Client: The target is the cytotoxic translational repressor of a toxin-antitoxin stability system from Methanomicrobiales.
Target sequence: MKVNIDRRALQYVNDLPEKDRRIVKQHLLKLEDPYTAPDVELLQNGHCRMHIAHSYTAFFDVMPGGIVNILEVMTIEEAHKRYKRFGK
Starting sequence of the binder, a 93-residue minibinder: MSEERRRRIREALRRLRRADREFARIIERLARGEDVPDEELARALSEWAVALDEYMTLTGRSRGFEPPKQIEPEIKFLRGYFKGDKYVDFRKQ

Predicted starting complex, target first:
Amino acid sequence: MKVNIDRRALQYVNDLPEKDRRIVKQHLLKLEDPYTAPDVELLQNGHCRMHIAHSYTAFFDVMPGGIVNILEVMTIEEAHKRYKRFGK
Amino acid sequence: MSEERRRRIREALRRLRRADREFARIIERLARGEDVPDEELARALSEWAVALDEYMTLTGRSRGFEPPKQIEPEIKFLRGYFKGDKYVDFRKQ
Repeated sequence: MKVNIDRRALQYVNDLPEKDRRIVKQHLLKLEDPYTAPDVELLQNGHCRMHIAHSYTAFFDVMPGGIVNILEVMTIEEAHKRYKRFGK
Repeated sequence: MSEERRRRIREALRRLRRADREFARIIERLARGEDVPDEELARALSEWAVALDEYMTLTGRSRGFEPPKQIEPEIKFLRGYFKGDKYVDFRKQ
């Protein structure tokens, strides 16, 4: 699987405190196999969401042909505020 | 979780991964400039979409899909992919 990440999402991750940055990057790498990655949900709008270490949410798309596009990374609290019903 | 459900999940995952590989081969043909019939593209996309929906439903990873709804696949499918930080749109090839 090819995993791509949006520039703004990558910048957000790189700006996290070192401990959080390592944890988030480790989980995002699990999206090399998005079908078995933990805490992944397919939303009604067609995007996917992964919860990371009970602290962060990554929004991503799974594309046919083994491609994953990571769209956004934020805290779970930020995701709740921004997307009220978590992408409904 | 029942043994039957676990067996269905394993089979659904195998079909999904097969659909990914088949679609990746079509992408490679398109990248080489080969003419791929629209019907072949549509069938491959449909097979992938159905397999994804079934897998996500069986594993409880899907919200609001119940039972698996027939979703008309986008015949022009997949908007594209990133090559580095550049987006390549399949529909423009």
Every complex discussed here is a computed model, and whether a change helps or hurts binding is likewise predicted, not measured.

Client: If L16T were adopted, would it be worth keeping for binding purposes?

Consultant: No, binding is predicted to decline sharply with it, so the starting design remains the running best. Leu16 sits on the binder's helix 1, against the target's Tyr35. Thr16 still touches that ring, but it is smaller and more polar, which probably makes for a poorer hydrophobic contact. The modelled pose also shifts, and binder Arg63 loses its salt bridge with the target's Glu41.

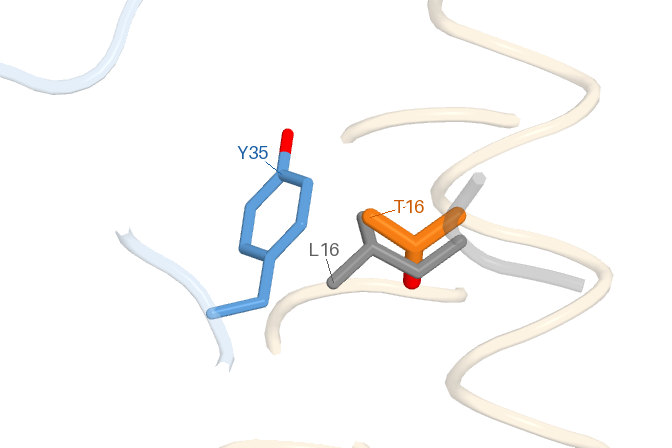
L16T, with the old side chain in gray, the new one in orange and the target's Tyr35 in blue. In every panel, a dashed line is a polar contact in that particular model; the text counts only contacts that most of the models share.

Client: Does F23M + W48I strengthen or weaken the complex with the target?

Consultant: It weakens it, by a large margin in the predictions, and the running best is unchanged. In the running best, Phe23 on helix 1 lies against the target's Pro64 and Gly65. Trp48 on helix 2 covers Val62, Met63 and Pro64 and hydrogen-bonds to Tyr35. Neither Met nor Ile is aromatic, and Ile cannot make a side-chain hydrogen bond, so lost ring contact is a plausible cause. The model gives no dependable placement for the new side chains, and the two substitutions cannot be separated.

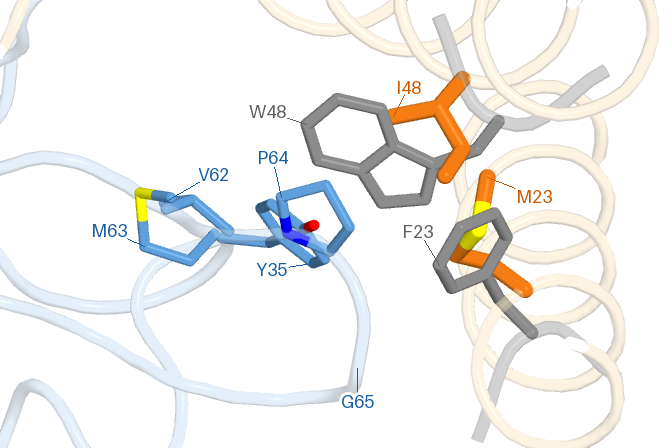
F23M and W48I, with the target's Tyr35, Val62, Met63, Pro64 and Gly65.

Client: Does L16M + D20N weaken binding?

Consultant: Yes, it does, and heavily, according to the predictions; the starting design is still the one to build on. Both residues are on helix 1. Leu16 rests on the target's Tyr35, while Asp20 hydrogen-bonds to Tyr35 and to the backbone of Gly65. Asn is close to Asp in size but carries no charge, which may matter here. The variant's pose is too uncertain to show which contacts survive, so the blame stays shared.

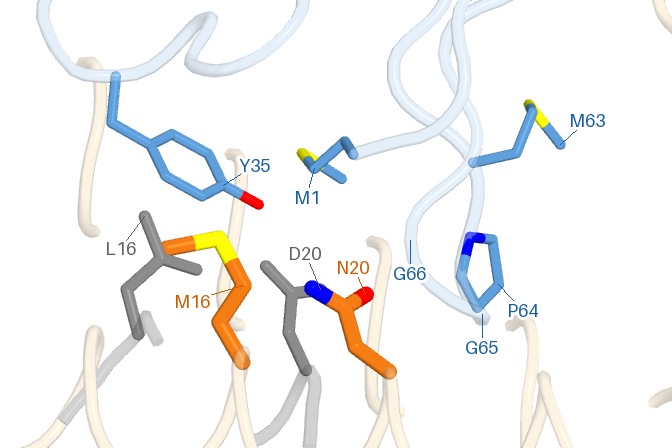
L16M and D20N, with the target's Met1, Tyr35, Met63, Pro64, Gly65 and Gly66.

Client: Does Y55V + L78Y reduce the binder's affinity for the target?

Consultant: Yes, predicted affinity falls a long way, and the variant is dropped. Tyr55 on helix 2 lies against the target's Tyr35 and hydrogen-bonds to its backbone; Val can offer neither a ring nor that bond. Leu78 on helix 3 is only at the edge of the interface, near Pro64, where Tyr is a much bulkier side chain. Losing the Tyr55 contacts is the likelier problem, but with no reliable pose for the variant, that remains a guess.

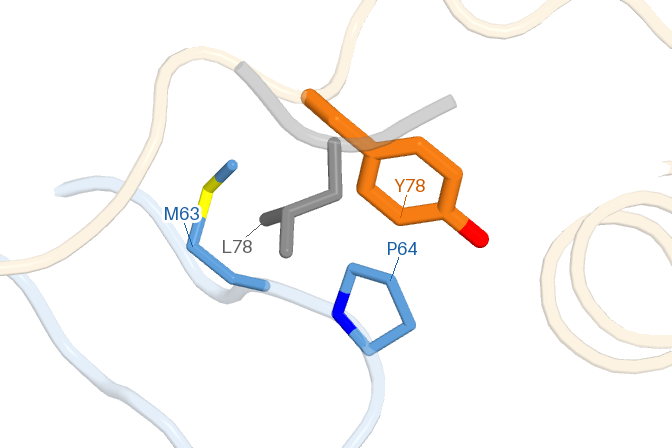
L78Y, with the variant laid onto the earlier design's pose, beside the target's Met63 and Pro64.

Client: Tell me whether M56F improves the affinity of this binder for the target.

Consultant: Yes, affinity is predicted to improve, and M56F becomes the running best. Met56, on helix 2, touches only the target's Leu42. Phe56 reaches Tyr35 and Val40 as well as Leu42, so a larger aromatic side chain seems to suit this hydrophobic patch. The pose shifts too: binder Arg61 now hydrogen-bonds to the backbone of Tyr35, and Arg63 gains contact with Leu43.

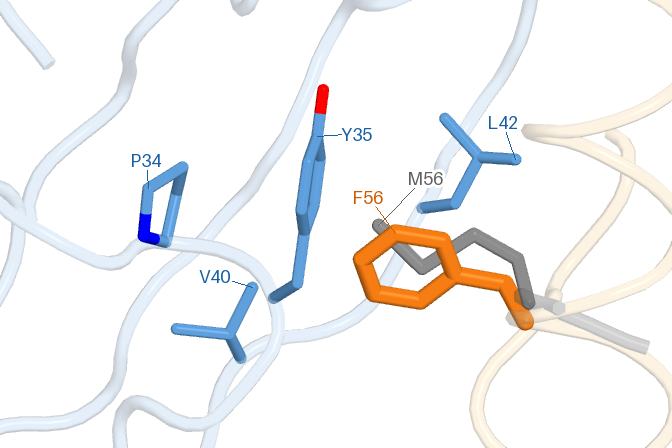
M56F, with the target's Pro34, Tyr35, Val40 and Leu42.

Client: If I27V were adopted, would it be worth keeping?

Consultant: Not especially; predicted binding barely changes, and the M56F design stays in place. Residue 27 is on helix 1 and has no steady contact with the target, either as Ile or as Val. Swapping one aliphatic side chain for a slightly smaller one away from the interface gives little reason to expect an effect, even though the modelled pose moves somewhat.

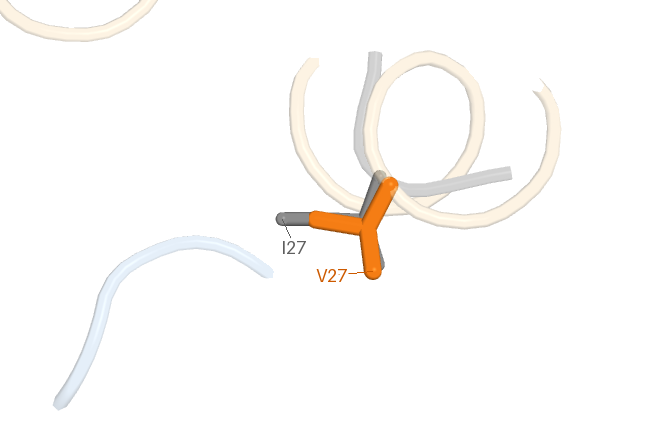
I27V, with no target residue close enough to be drawn.

Client: Does P68A + R91M strengthen or weaken the complex?

Consultant: It strengthens it, in the predictions, and both substitutions are carried forward. Pro68, at helix 3, touches the target's Tyr83, and Ala68 gives that contact up. Arg91, in the C-terminal loop, does little beyond brushing Asn4, whereas Met91 settles against Val3, Leu29 and Glu32. The new hydrophobic contact is a reasonable explanation for the gain. Still, the pose shifts, binder Phe65 newly meets Leu42 and Gly46, and the pair was never split.

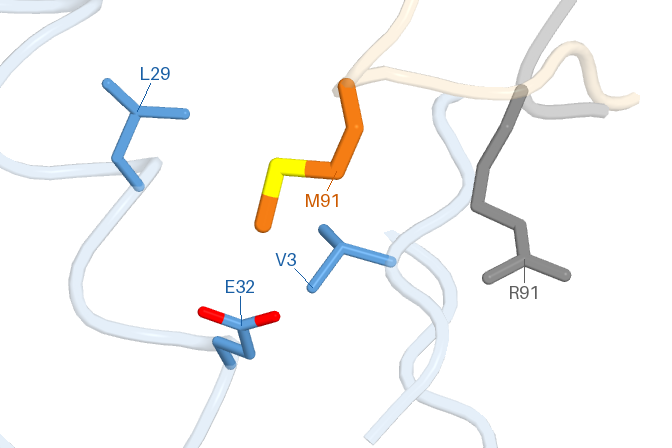
R91M, with the old binder laid onto the new pose, beside the target's Val3, Leu29 and Glu32.

Client: Does R17F + F90M weaken binding?

Consultant: Yes, it is predicted to, and the running best stands. Arg17 on helix 1 forms a salt bridge with the target's Asp33 and lies along Tyr35; Phe17 keeps the Tyr35 contact but has no charge to offer Asp33. Phe90, in the C-terminal loop, sits among Val3, Ile5, Lys25, Leu28 and Leu29. Met90 holds most of that pocket and the backbone pairing with Val3, but loses Leu29. The missing salt bridge may well count, though the two changes are tested only together.

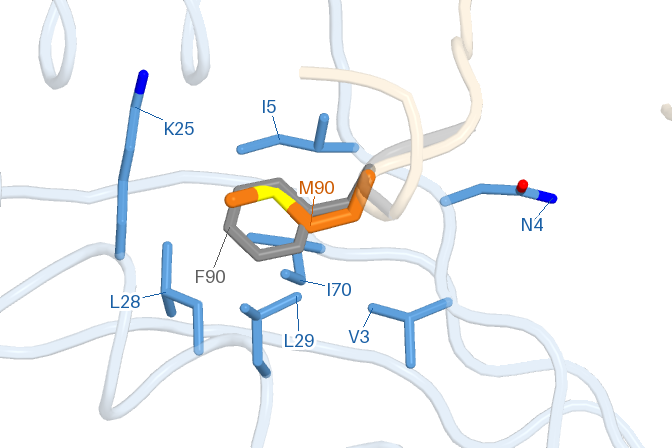
F90M, with the target's Val3, Asn4, Ile5, Lys25, Leu28, Leu29 and Ile70.

Client: Does L13T + Y87V reduce the binder's affinity for the target?

Consultant: Yes, affinity seems to decrease greatly in the predictions, so neither substitution is kept. Leu13 on helix 1 touches the target's Tyr35, and Thr13 has no steady contact at all. Tyr87, on the binder's short strand, spans Asn4, Ile5, Asp6, Asn69 and Leu71; the smaller Val87 reaches only Asn4 and Ile5. Nearby, binder Lys86 also loses its salt bridge with Asp6. Lost contact area at both ends fits the result, in proportions nobody can assign.

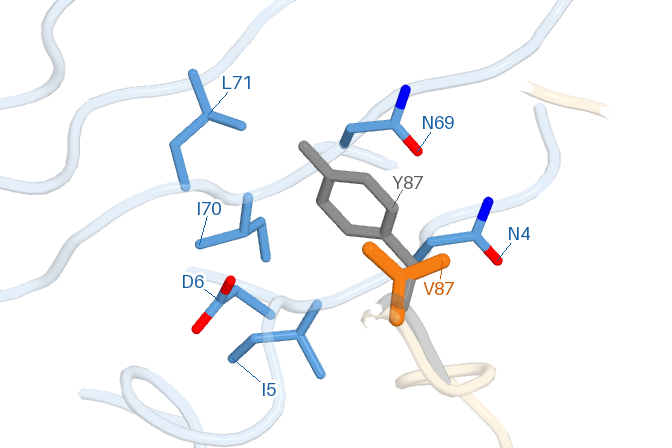
Y87V, with the target's Asn4, Ile5, Asp6, Asn69, Ile70 and Leu71.

Client: Does E66D + K86R improve the affinity of this binder?

Consultant: No, predicted affinity is about steady, and the running best does not change. Glu66, in a loop, hydrogen-bonds to the target's Gln44, while the shorter Asp66 hardly reaches it. Arg86, in the loop before the strand, repeats everything Lys86 does: the salt bridge with Asp6 and the backbone pairing with Arg7. Since both are positively charged, that equivalence makes sense. The Gln44 bond appears to be worth little, unless the two changes offset each other.

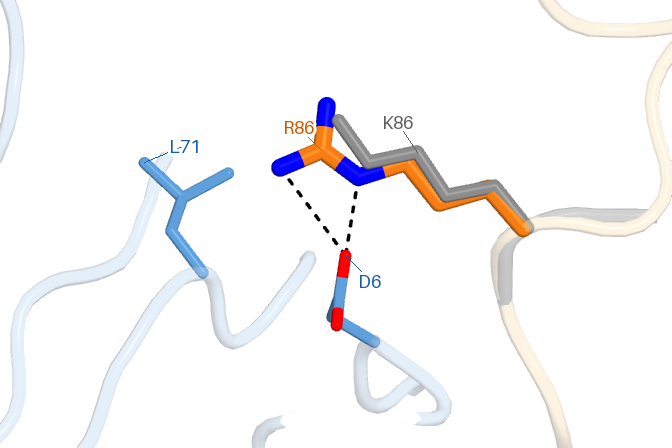
K86R, with the target's Asp6 and Leu71.

Client: If Y55F + D89N were adopted, would it be worth keeping?

Consultant: Not especially; binding is predicted to stay about the same, and the pair is not carried forward. Phe55 loses the hydrogen bond to the backbone of the target's Tyr35 but still lies against its side chain. Residue 89, at the strand, is marginal both as Asp and as Asn. The aromatic ring at position 55 may therefore matter more than the hydroxyl, although D89N could be masking a small cost.

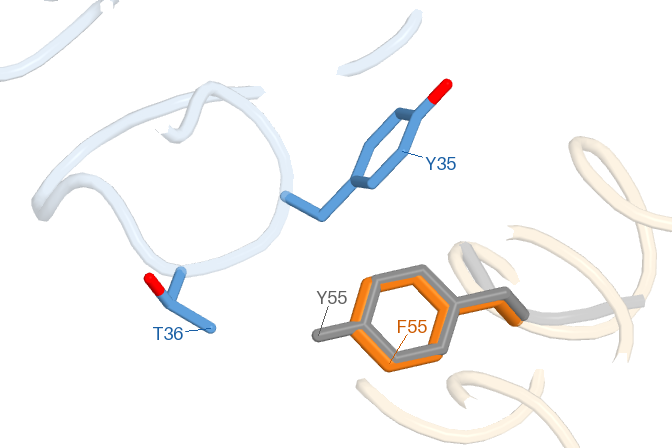
Y55F, with the target's Tyr35 and Thr36.

Client: Does L16Q + D20E strengthen or weaken the complex?

Consultant: It weakens it, and the predicted loss is large; the running best holds. Gln16 still touches the target's Tyr35, but as a polar side chain in place of a greasy one. Glu20 keeps its hydrogen bond to Tyr35 yet loses the one to the backbone of Gly65, despite retaining the negative charge. Its extra length may suit the site less well. Again, the two effects are entangled.

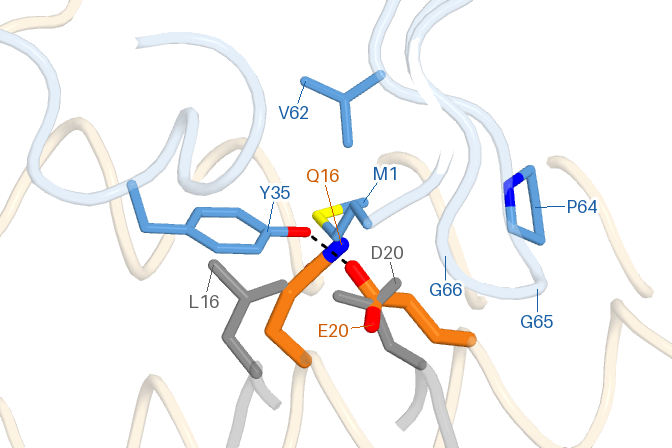
L16Q and D20E, with the target's Met1, Tyr35, Val62, Pro64, Gly65 and Gly66.

Client: Does L52Y + K86R weaken binding?

Consultant: No, it is predicted to strengthen it, and this variant becomes the running best. Leu52 on helix 2 touches the target's Tyr35 and Leu42; Tyr52 keeps both and adds Val62. Arg86 simply preserves the contacts of Lys86. K86R also made little difference alongside E66D, so L52Y is the likelier source of the gain, though it is never tested alone.

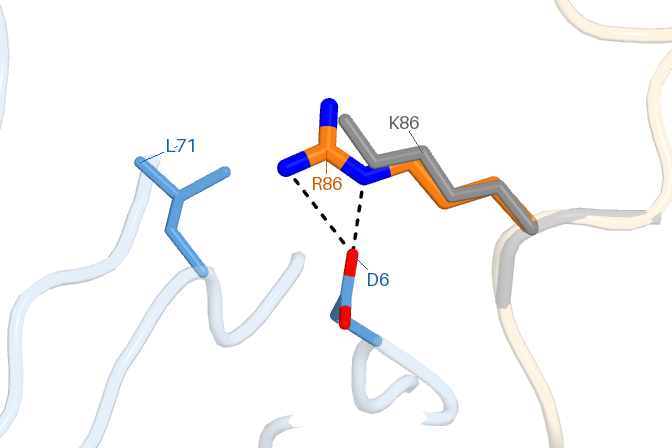
K86R, with the target's Asp6 and Leu71.

Client: Does F65T + L78M reduce the binder's affinity for the target?

Consultant: Yes, affinity is expected to decrease, and the running best is kept. Phe65, in a loop, covers the target's Leu42 and Gly46. Thr65 holds on to Leu42 but trades Gly46 for Gln44. On helix 3, Leu78 now rests on Met63, a contact that Met78 nearly gives up. Less hydrophobic coverage is the probable reason, and some new hydrogen bonds elsewhere evidently do not compensate.

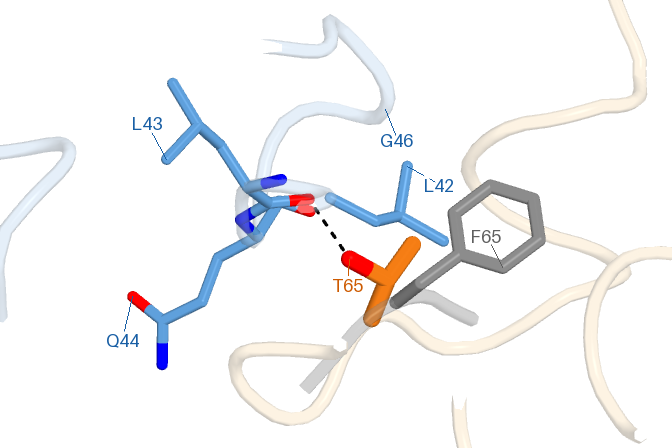
F65T, with the target's Leu42, Leu43, Gln44 and Gly46.

Client: Does D85N + F90L improve the affinity of this binder?

Consultant: No, predicted affinity is roughly steady, so the running best stays as it is. Asp85, in a loop, uses its backbone to hydrogen-bond to the target's Arg7, and Asn85 does the same. Leu90 keeps the backbone pairing with Val3 and the contacts with Val3, Ile5, Leu28 and Leu29, losing only Lys25. Leu is hydrophobic enough, it seems, to fill most of the role of Phe here.

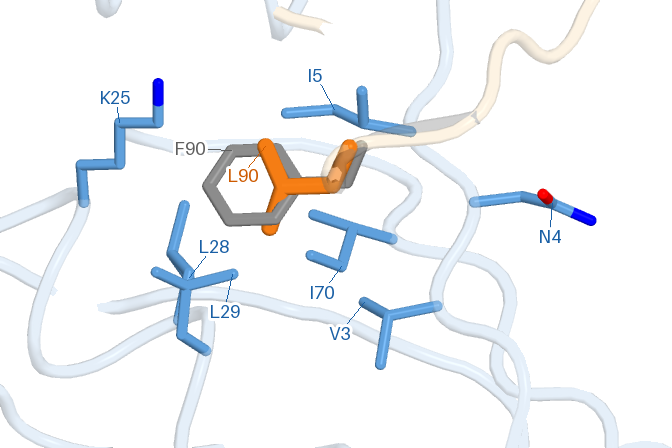
F90L, with the target's Val3, Asn4, Ile5, Lys25, Leu28, Leu29 and Ile70.

Client: If W48F + Y81L were adopted, would it be worth keeping?

Consultant: No, binding is predicted to decline severely with it, and the running best is retained. Phe48 stays on the target's Pro64 but exchanges Val62 for Met63. Tyr81 on helix 3 hydrogen-bonds to Asn4 and Asn69 and touches Met63; Leu81 cannot form those side-chain bonds and only grazes Ile67. The lost polar contacts are a likely factor, but the smaller ring at position 48 may contribute.

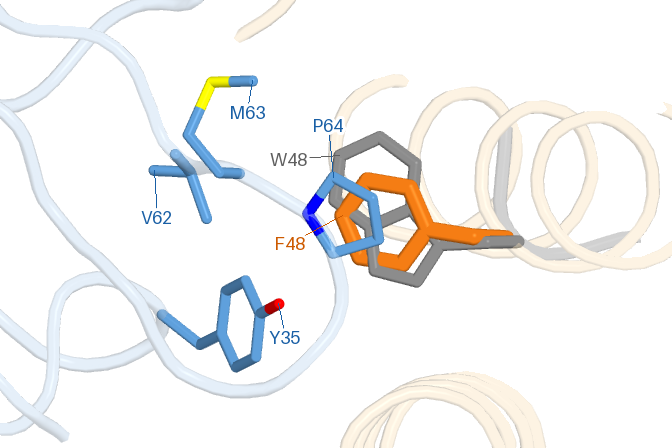
W48F, with the target's Tyr35, Val62, Met63 and Pro64.

Client: Which design is the overall best?

Consultant: The one carrying M56F, P68A, R91M, L52Y and K86R, which is predicted to bind far better than the starting design.
Final sequence: MSEERRRRIREALRRLRRADREFARIIERLARGEDVPDEELARALSEWAVAYDEYFTLTGRSRGFEPAKQIEPEIKFLRGYFKGDRYVDFMKQ

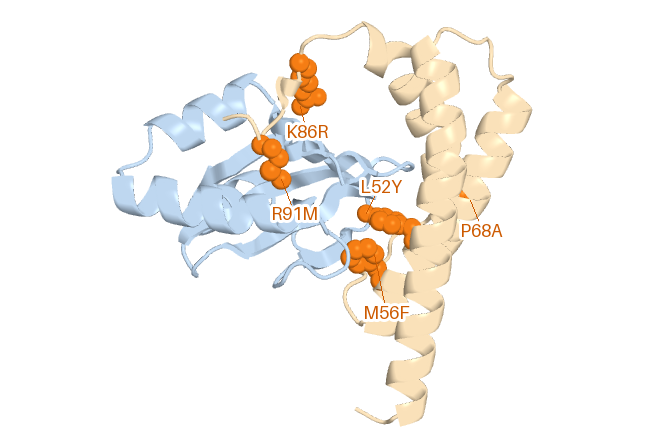
The whole final complex, with the target in pale blue, the binder in pale orange and the side chains that differ from the start as orange spheres.

Client: What does this target want from a binder?

Consultant: The predictions favor a hydrophobic, largely aromatic surface around the target's Tyr35, Leu42 and Val62 to Gly65. On helix 1, keep Leu at 16: Thr alone is costly, and Met and Gln fare badly in combinations. Leu13 and Asp20 also look worth keeping, with Asp20 bonding to Tyr35 and Gly65, though they too are tested only in pairs.

On helix 2, Phe56 has the clearest support, Tyr52 is probably helpful, and position 55 appears to want an aromatic ring. Trp48 is best left alone, since both variants that replace it do poorly, each with a second change.

Toward the C-terminus, a hydrophobic side chain at 90 and Met at 91 suit the patch around Val3 and Leu29. Tyr81 and Tyr87 serve the strand residues Asn4 and Asn69, and a positive charge at 86 answers Asp6; Lys and Arg look interchangeable there. Arg17 likewise pairs with Asp33.

What to avoid is trimming or adding polarity where side chains meet Tyr35, and giving up charged partners of Asp33 or Asp6. Changes away from the contacts, such as I27V, promise little.